Student: The target is an Arm DNA-binding domain-containing protein from an unclassified Flavobacterium.

Target sequence: MLKVIFCQKSDRVNKNGESPIYARLSYNDKQISMSTGQAISKERWASTNNLRNQLKIEKEIIIKNLLDLFQLNAAKKFTELFRIDPEVNLQLLKAELTGKVKID

Starting binder: DDDDDDDDDDDDDDYYEIIYNAMQFLRDVYSGKGSSREEAIDRAFDLANRLKKILSSKDSELSSLALRLATKIYYAAKRLHEEEALQ

Predicted starting complex, target first:
Amino acid sequence: MLKVIFCQKSDRVNKNGESPIYARLSYNDKQISMSTGQAISKERWASTNNLRNQLKIEKEIIIKNLLDLFQLNAAKKFTELFRIDPEVNLQLLKAELTGKVKID
Amino acid sequence: DDDDDDDDDDDDDDYYEIIYNAMQFLRDVYSGKGSSREEAIDRAFDLANRLKKILSSKDSELSSLALRLATKIYYAAKRLHEEEALQ
Repeated sequence: MLKVIFCQKSDRVNKNGESPIYARLSYNDKQISMSTGQAISKERWASTNNLRNQLKIEKEIIIKNLLDLFQLNAAKKFTELFRIDPEVNLQLLKAELTGKVKID
Repeated sequence: DDDDDDDDDDDDDDYYEIIYNAMQFLRDVYSGKGSSREEAIDRAFDLANRLKKILSSKDSELSSLALRLATKIYYAAKRLHEEEALQ
């Protein structure tokens, strides 16, 4: 089954002191990384245990919800690809999640 | 492919348009109208990100509205996923 883990690329920092959150998608000993479109400071990422603890800050609640949606969408698109070919191509999955490739 | 995906967004000048679009999105989802489920989920991501920027506003009315709309957008999109999973 598809495994989705959210990670932070702390070597990139935006103008608000935040670093991007990336998703690592893994299947059959293969993996790929892609942007989630979310960013948070390194300090907040660590102190919230990767947004897994109870959240009090409104912005972090929204970010957590968007990460949950990302995971749900990734699982759904993976299932669709798996029905076509059980050897799911993670680059194709990434392209569908970013909207760069559309399957009729 | 590890590029920033948010390098030049609107800052503060379109708050009311963002709110309008979020309300229109919710109306479309709950009426069953409009685009594919995939397109609706992409719009949910975009709208919630834009609403997130309004949380920085010092206008407490706008900030409160933005949180409520973003939360409703999350549950609407989650509902679309759950309905498909039940099929």

Tutor: Nothing here is measured; every structure and outcome is a computed prediction.

Student: The first trial changes the binder's D to E at positions 2 and 5, and N to Q at position 49. Is predicted binding unchanged?

Tutor: No, it goes down, so the starting design remains the incumbent. The binder's N49 hydrogen-bonds to target Q38, while D2 and D5 lie in a loop with no lasting target contact. The variant cannot be placed reliably, so contacts offer no explanation.

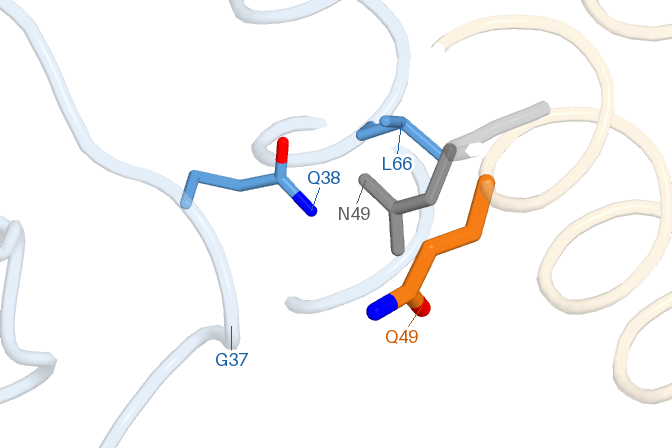
N to Q at binder position 49 near target G37, Q38 and L66, with the old side chain gray, the new one orange and target residues blue. Each close-up shows one of several predicted models, with close polar atoms joined by dashes; the text follows the consensus of the predictions, so the two can differ.

Student: What would you expect from D to E at position 2 with F to I at position 45?

Tutor: Expect much stronger binding; both mutations enter the incumbent. Position 2 still has no steady contact. In the binder's second helix, F45 lies against target L66, L69 and F70, whereas I45 meets L66, L69 and N73. The binder shifts, its I41 reaching target L72 and its D42 engaging N73 and K77. The smaller side chain may let the helix settle better, though neither mutation is tested alone.

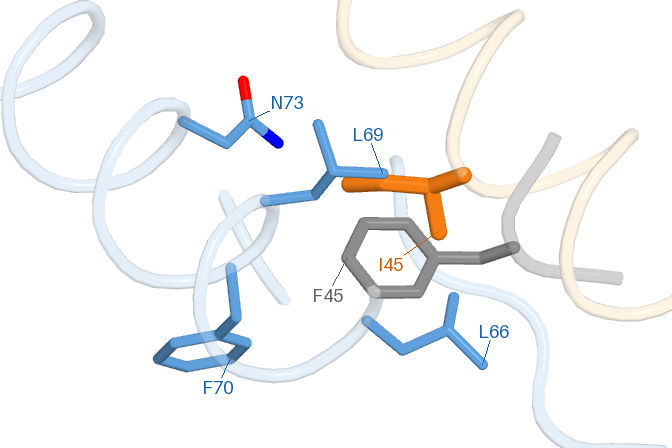
F to I at position 45, with target L66, L69, F70 and N73.

Student: Does N to V at position 49 tend to improve or spoil binding?

Tutor: It is predicted to spoil it. Valine keeps asparagine's contact with target L66 but cannot hydrogen-bond to Q38. Its short, branched side chain, awkward in a helix, may offer too little in exchange.

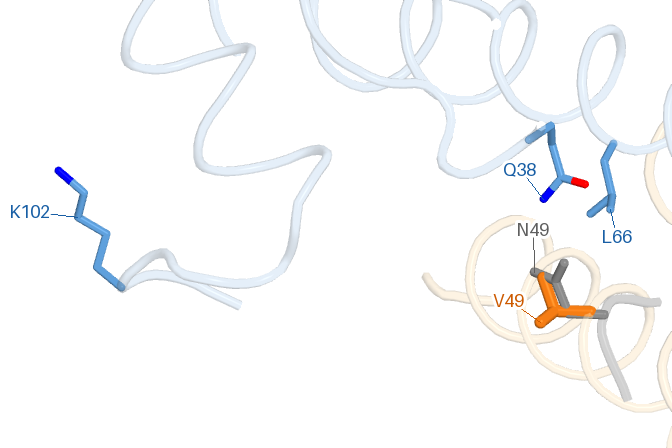
N to V at position 49, with target Q38, L66 and K102.

Student: How do S to D at position 64 and Y to L at position 74 affect the favourability of binding?

Tutor: It falls sharply in the model. Both are in the binder's third helix. S64 only grazes target E58, and aspartate loses even that. Y74 covers target N65, D68 and L69; leucine leaves D68 and meets I62 and L66. The binder moves, and its I41 and D42 lose target N73. Removing the ring may unseat it, but the mutations are not separated.

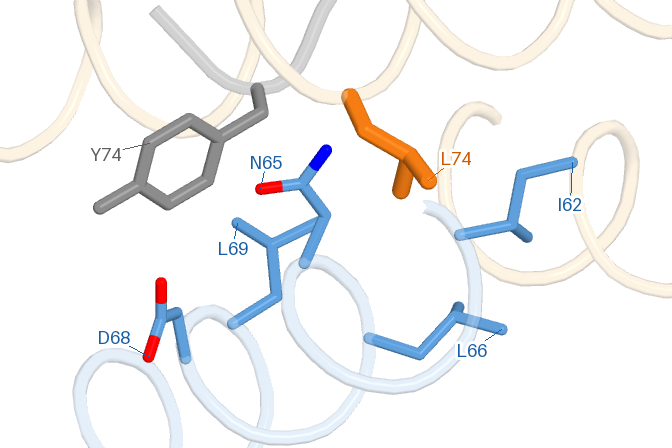
Y to L at position 74, with target I62, N65, L66, D68 and L69.

Student: Would swapping the incumbent for the variant with A to V at position 48 improve our hit?

Tutor: Yes, a predicted improvement, and it becomes the incumbent. In the second helix, alanine touches target L66. Valine reaches L69 too, as does the binder's A44 now. The extra methyl groups probably fill space against this hydrophobic patch.

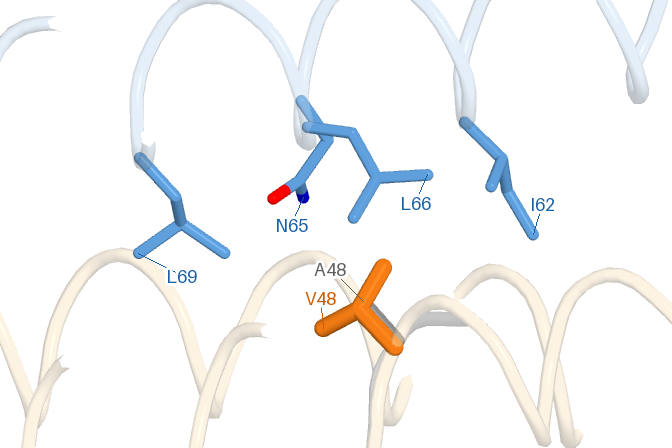
A to V at position 48, with target I62, N65, L66 and L69.

Student: Do D to E at position 42 and Y to Q at position 74 push affinity up or down?

Tutor: Far down, by prediction. Glutamate keeps aspartate's salt bridge to target K77 but loses the hydrogen bond to N73. Where tyrosine rests on target D68 and L69, glutamine meets N65 and L69. This trial alone cannot apportion the blame.

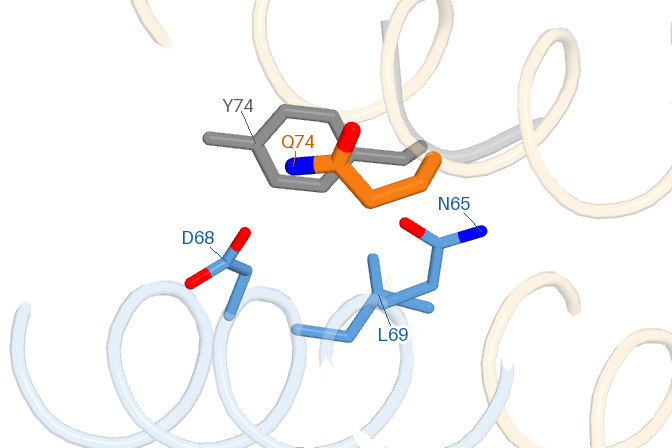
Y to Q at position 74, with target N65, D68 and L69.

Student: Does Y to Q at position 74 by itself leave binding unchanged?

Tutor: No, predicted binding drops steeply, so this mutation could account for the previous result. Glutamine still touches target D68 and L69, and adds N65. The contacts alone don't explain the loss; a flexible amide is probably a poor substitute for a broad aromatic face.

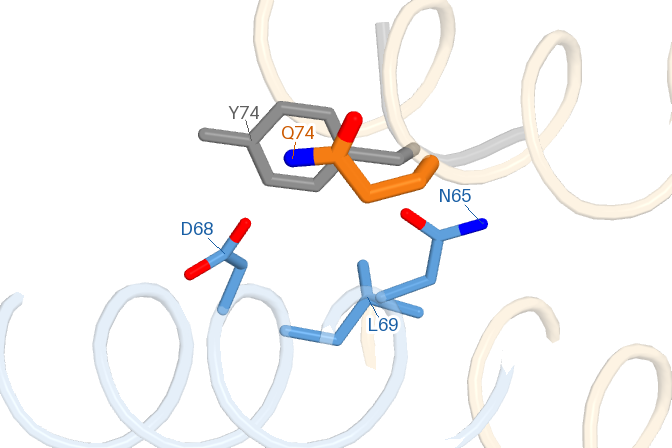
Y to Q at position 74 as a single mutation, with target N65, D68 and L69.

Student: What would you expect from L to Y at position 55?

Tutor: Expect weaker binding. Leucine, in the second helix, nestles against target E58, K59 and I62. Tyrosine keeps these and hydrogen-bonds to E58, but the binder's A44 and V48 lose target L69, and I41 loses K76. The bulky ring may disturb packing further along the helix.

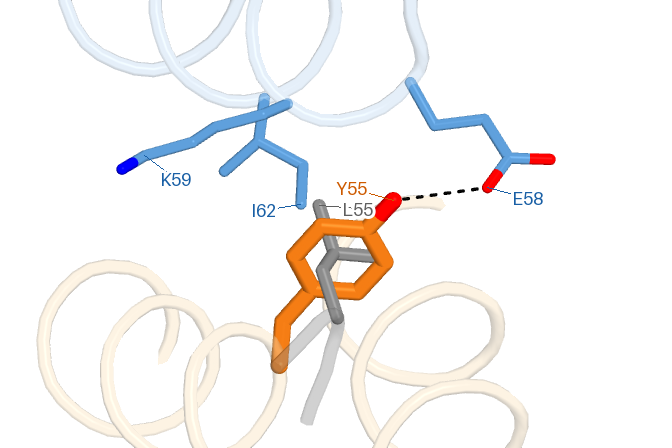
L to Y at position 55, with target E58, K59 and I62.

Student: Do I to Q at position 41, Y to W at position 74 and A to E at position 77 improve or spoil binding?

Tutor: They spoil it badly in the prediction. In the incumbent, I41 contacts target L72, N73 and K76, Y74 covers D68 and L69, and A77 brushes L69 and L72. No dependable arrangement emerges for the variant. Polar groups beside those leucines could be costly, as could the larger ring.

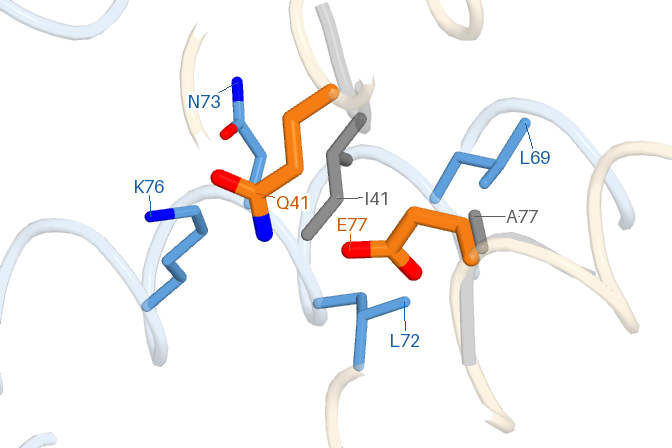
I to Q at position 41 and A to E at position 77, overlaid on the earlier design's pose, with target L69, L72, N73 and K76.

Student: How is the favourability of binding affected by E to Q at position 38, I to M at position 41 and L to M at position 51?

Tutor: The computed drop is large. The binder's loop residue 38 gains a hydrogen bond to target K76, and position 51 loses its faint contact with I62. M41 trades target L72 and K76 for L69, while the binder's D42 loses both N73 and K77. That end of the helix seems less well anchored, though no single mutation can be blamed.

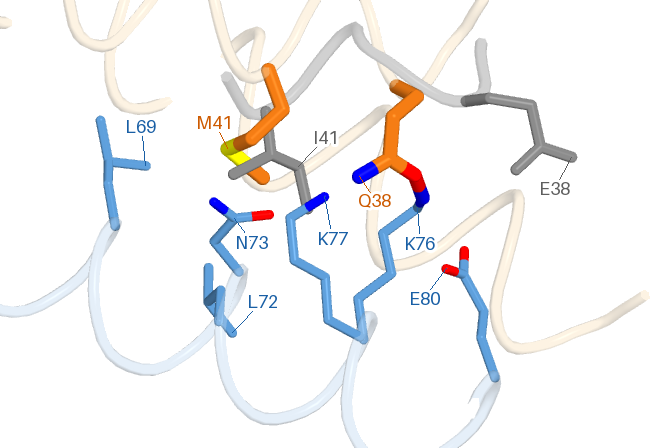
I to M at position 41 and E to Q at position 38, with target L69, L72, N73, K76, K77 and E80.

Student: Would E to L at position 39, I to T at position 41 and D to A at position 42 improve on the incumbent?

Tutor: No, a major predicted setback. L39 gives up a salt bridge to target K102, T41 no longer reaches K76, and A42 loses N73 and K77. Removing acids that face lysines plausibly hurts, but so might shrinking the isoleucine.

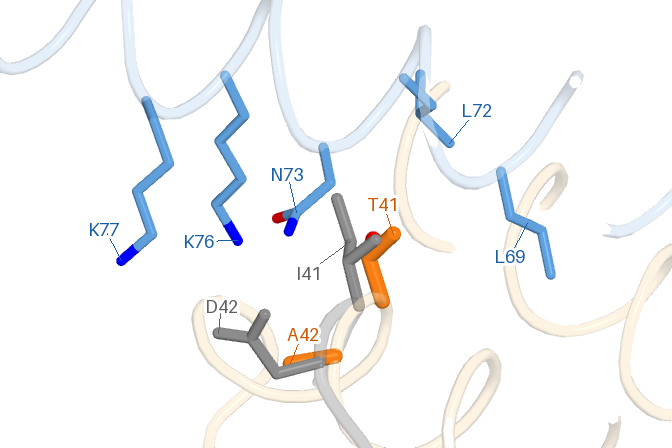
I to T at position 41 and D to A at position 42, with target L69, L72, N73, K76 and K77.

Student: Do D to E at position 42, L to V at position 67 and A to S at position 70 push affinity up or down?

Tutor: Up, the model says, and all three join the incumbent. E42 keeps the salt bridge to target K77 but not the hydrogen bond to N73. In the third helix, V67 retains leucine's contacts with target E58, I61 and I62. A70 touches target I62 and bonds to N65 through its backbone; S70 leaves I62 but hydrogen-bonds to N65, now joined by the binder's T71. Hydroxyls suit that amide, although the gain belongs to the combination.

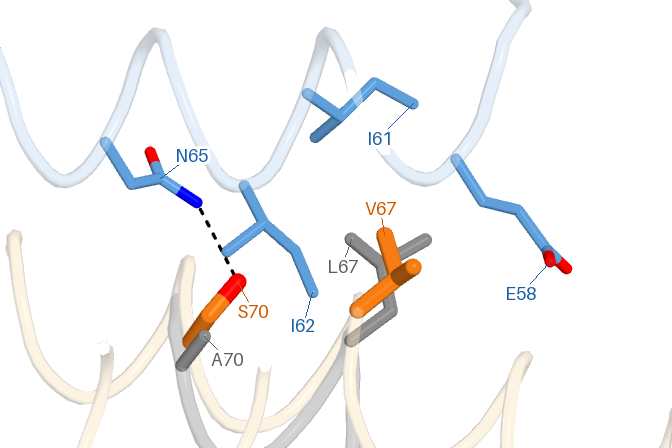
L to V at position 67 and A to S at position 70, with target E58, I61, I62 and N65.

Student: Does N to L at position 49 leave binding unchanged?

Tutor: Yes, roughly unchanged in the prediction, so the incumbent stays. Like valine, leucine keeps target L66 and loses the hydrogen bond to Q38, so that bond seems dispensable. Leucine's longer reach or greater ease in a helix may compensate, though the surrounding design has also changed.

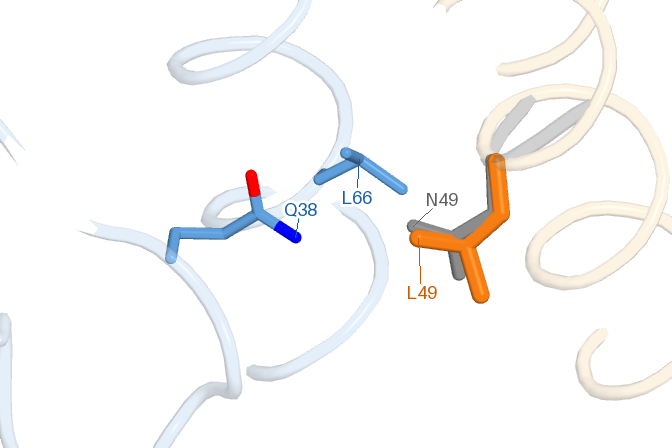
N to L at position 49, with target Q38 and L66.

Student: What would you expect from K to R at position 52 with L to V at position 55?

Tutor: Expect weaker binding. Arginine keeps lysine's hydrogen bond to target Q38 and its contact with I62, but leaves K59 and I63. V55 has the same partners as leucine, while the binder's N49 loses Q38. Lysine's slender chain may fit better, but valine could also be responsible.

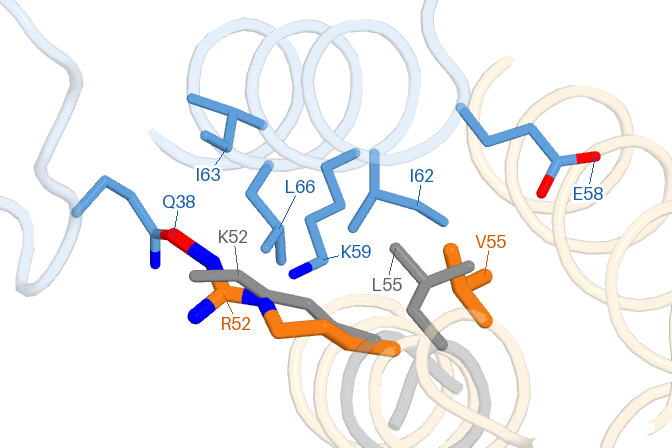
K to R at position 52 and L to V at position 55, with target Q38, E58, K59, I62, I63 and L66.

Student: Do L to Q at position 55 and A to K at position 66 improve or spoil binding?

Tutor: Neither, by prediction, and the incumbent stands. Q55 lets go of target E58, K59 and I62. The binder's A66 scarcely reaches I62, whereas K66 lies against it and forms a salt bridge with E58. The gain may offset the loss.

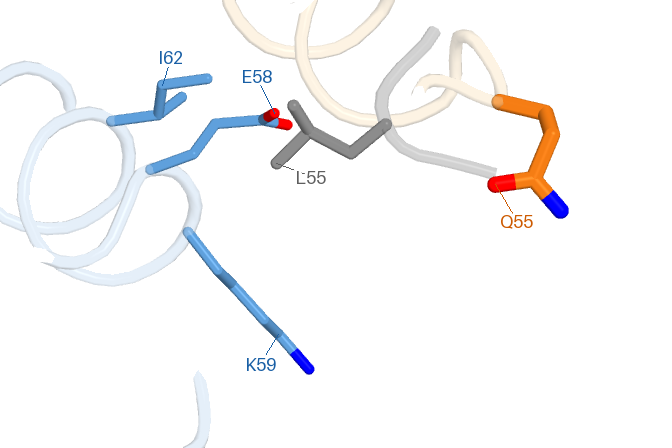
L to Q at position 55, with target E58, K59 and I62.

Student: How does S to R at position 63 affect the favourability of binding?

Tutor: It is essentially unaffected in the model, so serine stays. Serine, in the third helix, only skims target E58, while arginine forms a salt bridge with it. Such a pair may barely repay the cost of shedding water and ordering a long side chain.

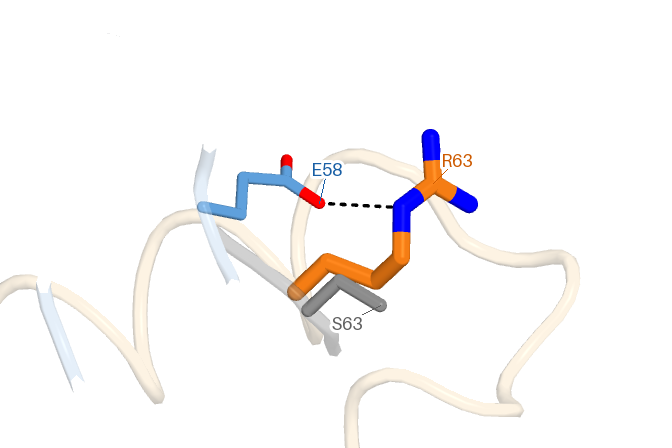
S to R at position 63, with target E58.

Student: Would A to W at position 44, V to H at position 67 and E to D at position 84 improve on the incumbent?

Tutor: No, a severe predicted setback. In the incumbent, A44 sits against target L69, V67 against E58, I61 and I62, and E84 pairs with K76. The variant has no trustworthy placement. Rings might crowd those small sites, or aspartate fall short, but the cause is unresolved.

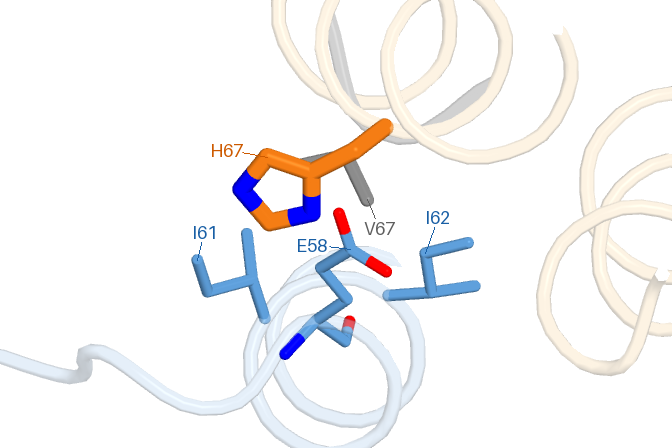
V to H at position 67, overlaid on the earlier design's pose, with target E58, I61 and I62.

Student: Which design comes out best overall?

Tutor: The incumbent from the twelfth trial, predicted to bind far better than the start, with a confidently modelled interface. It carries E2, E42, I45, V48, V67 and S70.

Final binder: DEDDDDDDDDDDDDYYEIIYNAMQFLRDVYSGKGSSREEAIERAIDLVNRLKKILSSKDSELSSLAVRLSTKIYYAAKRLHEEEALQ

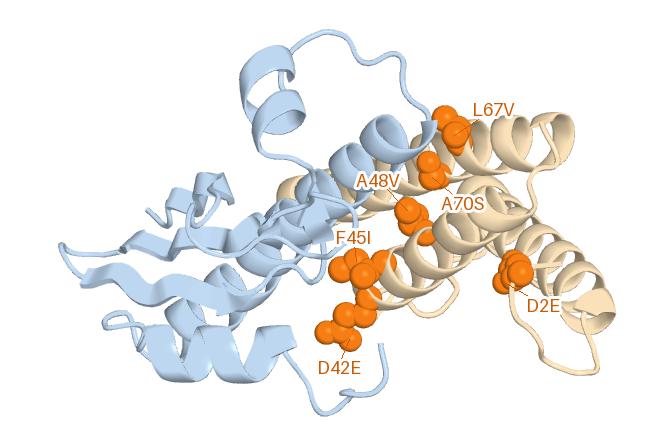
The whole final complex, with the target pale blue, the binder pale orange and side chains that differ from the start as orange spheres.

Student: What does this target want from a binder?

Tutor: The predictions favor two helices covering the target's hydrophobic I62, L66, L69 and L72 with modest aliphatic side chains: binder I41, A44, I45, V48, L55 and V67. Single mutations most clearly support valine over alanine at 48 and tyrosine over glutamine at 74.

Around that core, the favored design places acids at binder positions 42 and 84 against target K77 and K76, hydroxyls at 70 and 71 beside N65, K52 by Q38, and H81 against L72 and K76. Position 49 accepts asparagine or leucine.

The predictions argue against losing the ring at 74, tyrosine at 55 and valine at 49. Combinations that replace I41, or put rings at 44 and 67, also fare badly. An added hydrogen bond or salt bridge to target E58 brings no predicted gain in itself; close hydrophobic fit appears to matter more.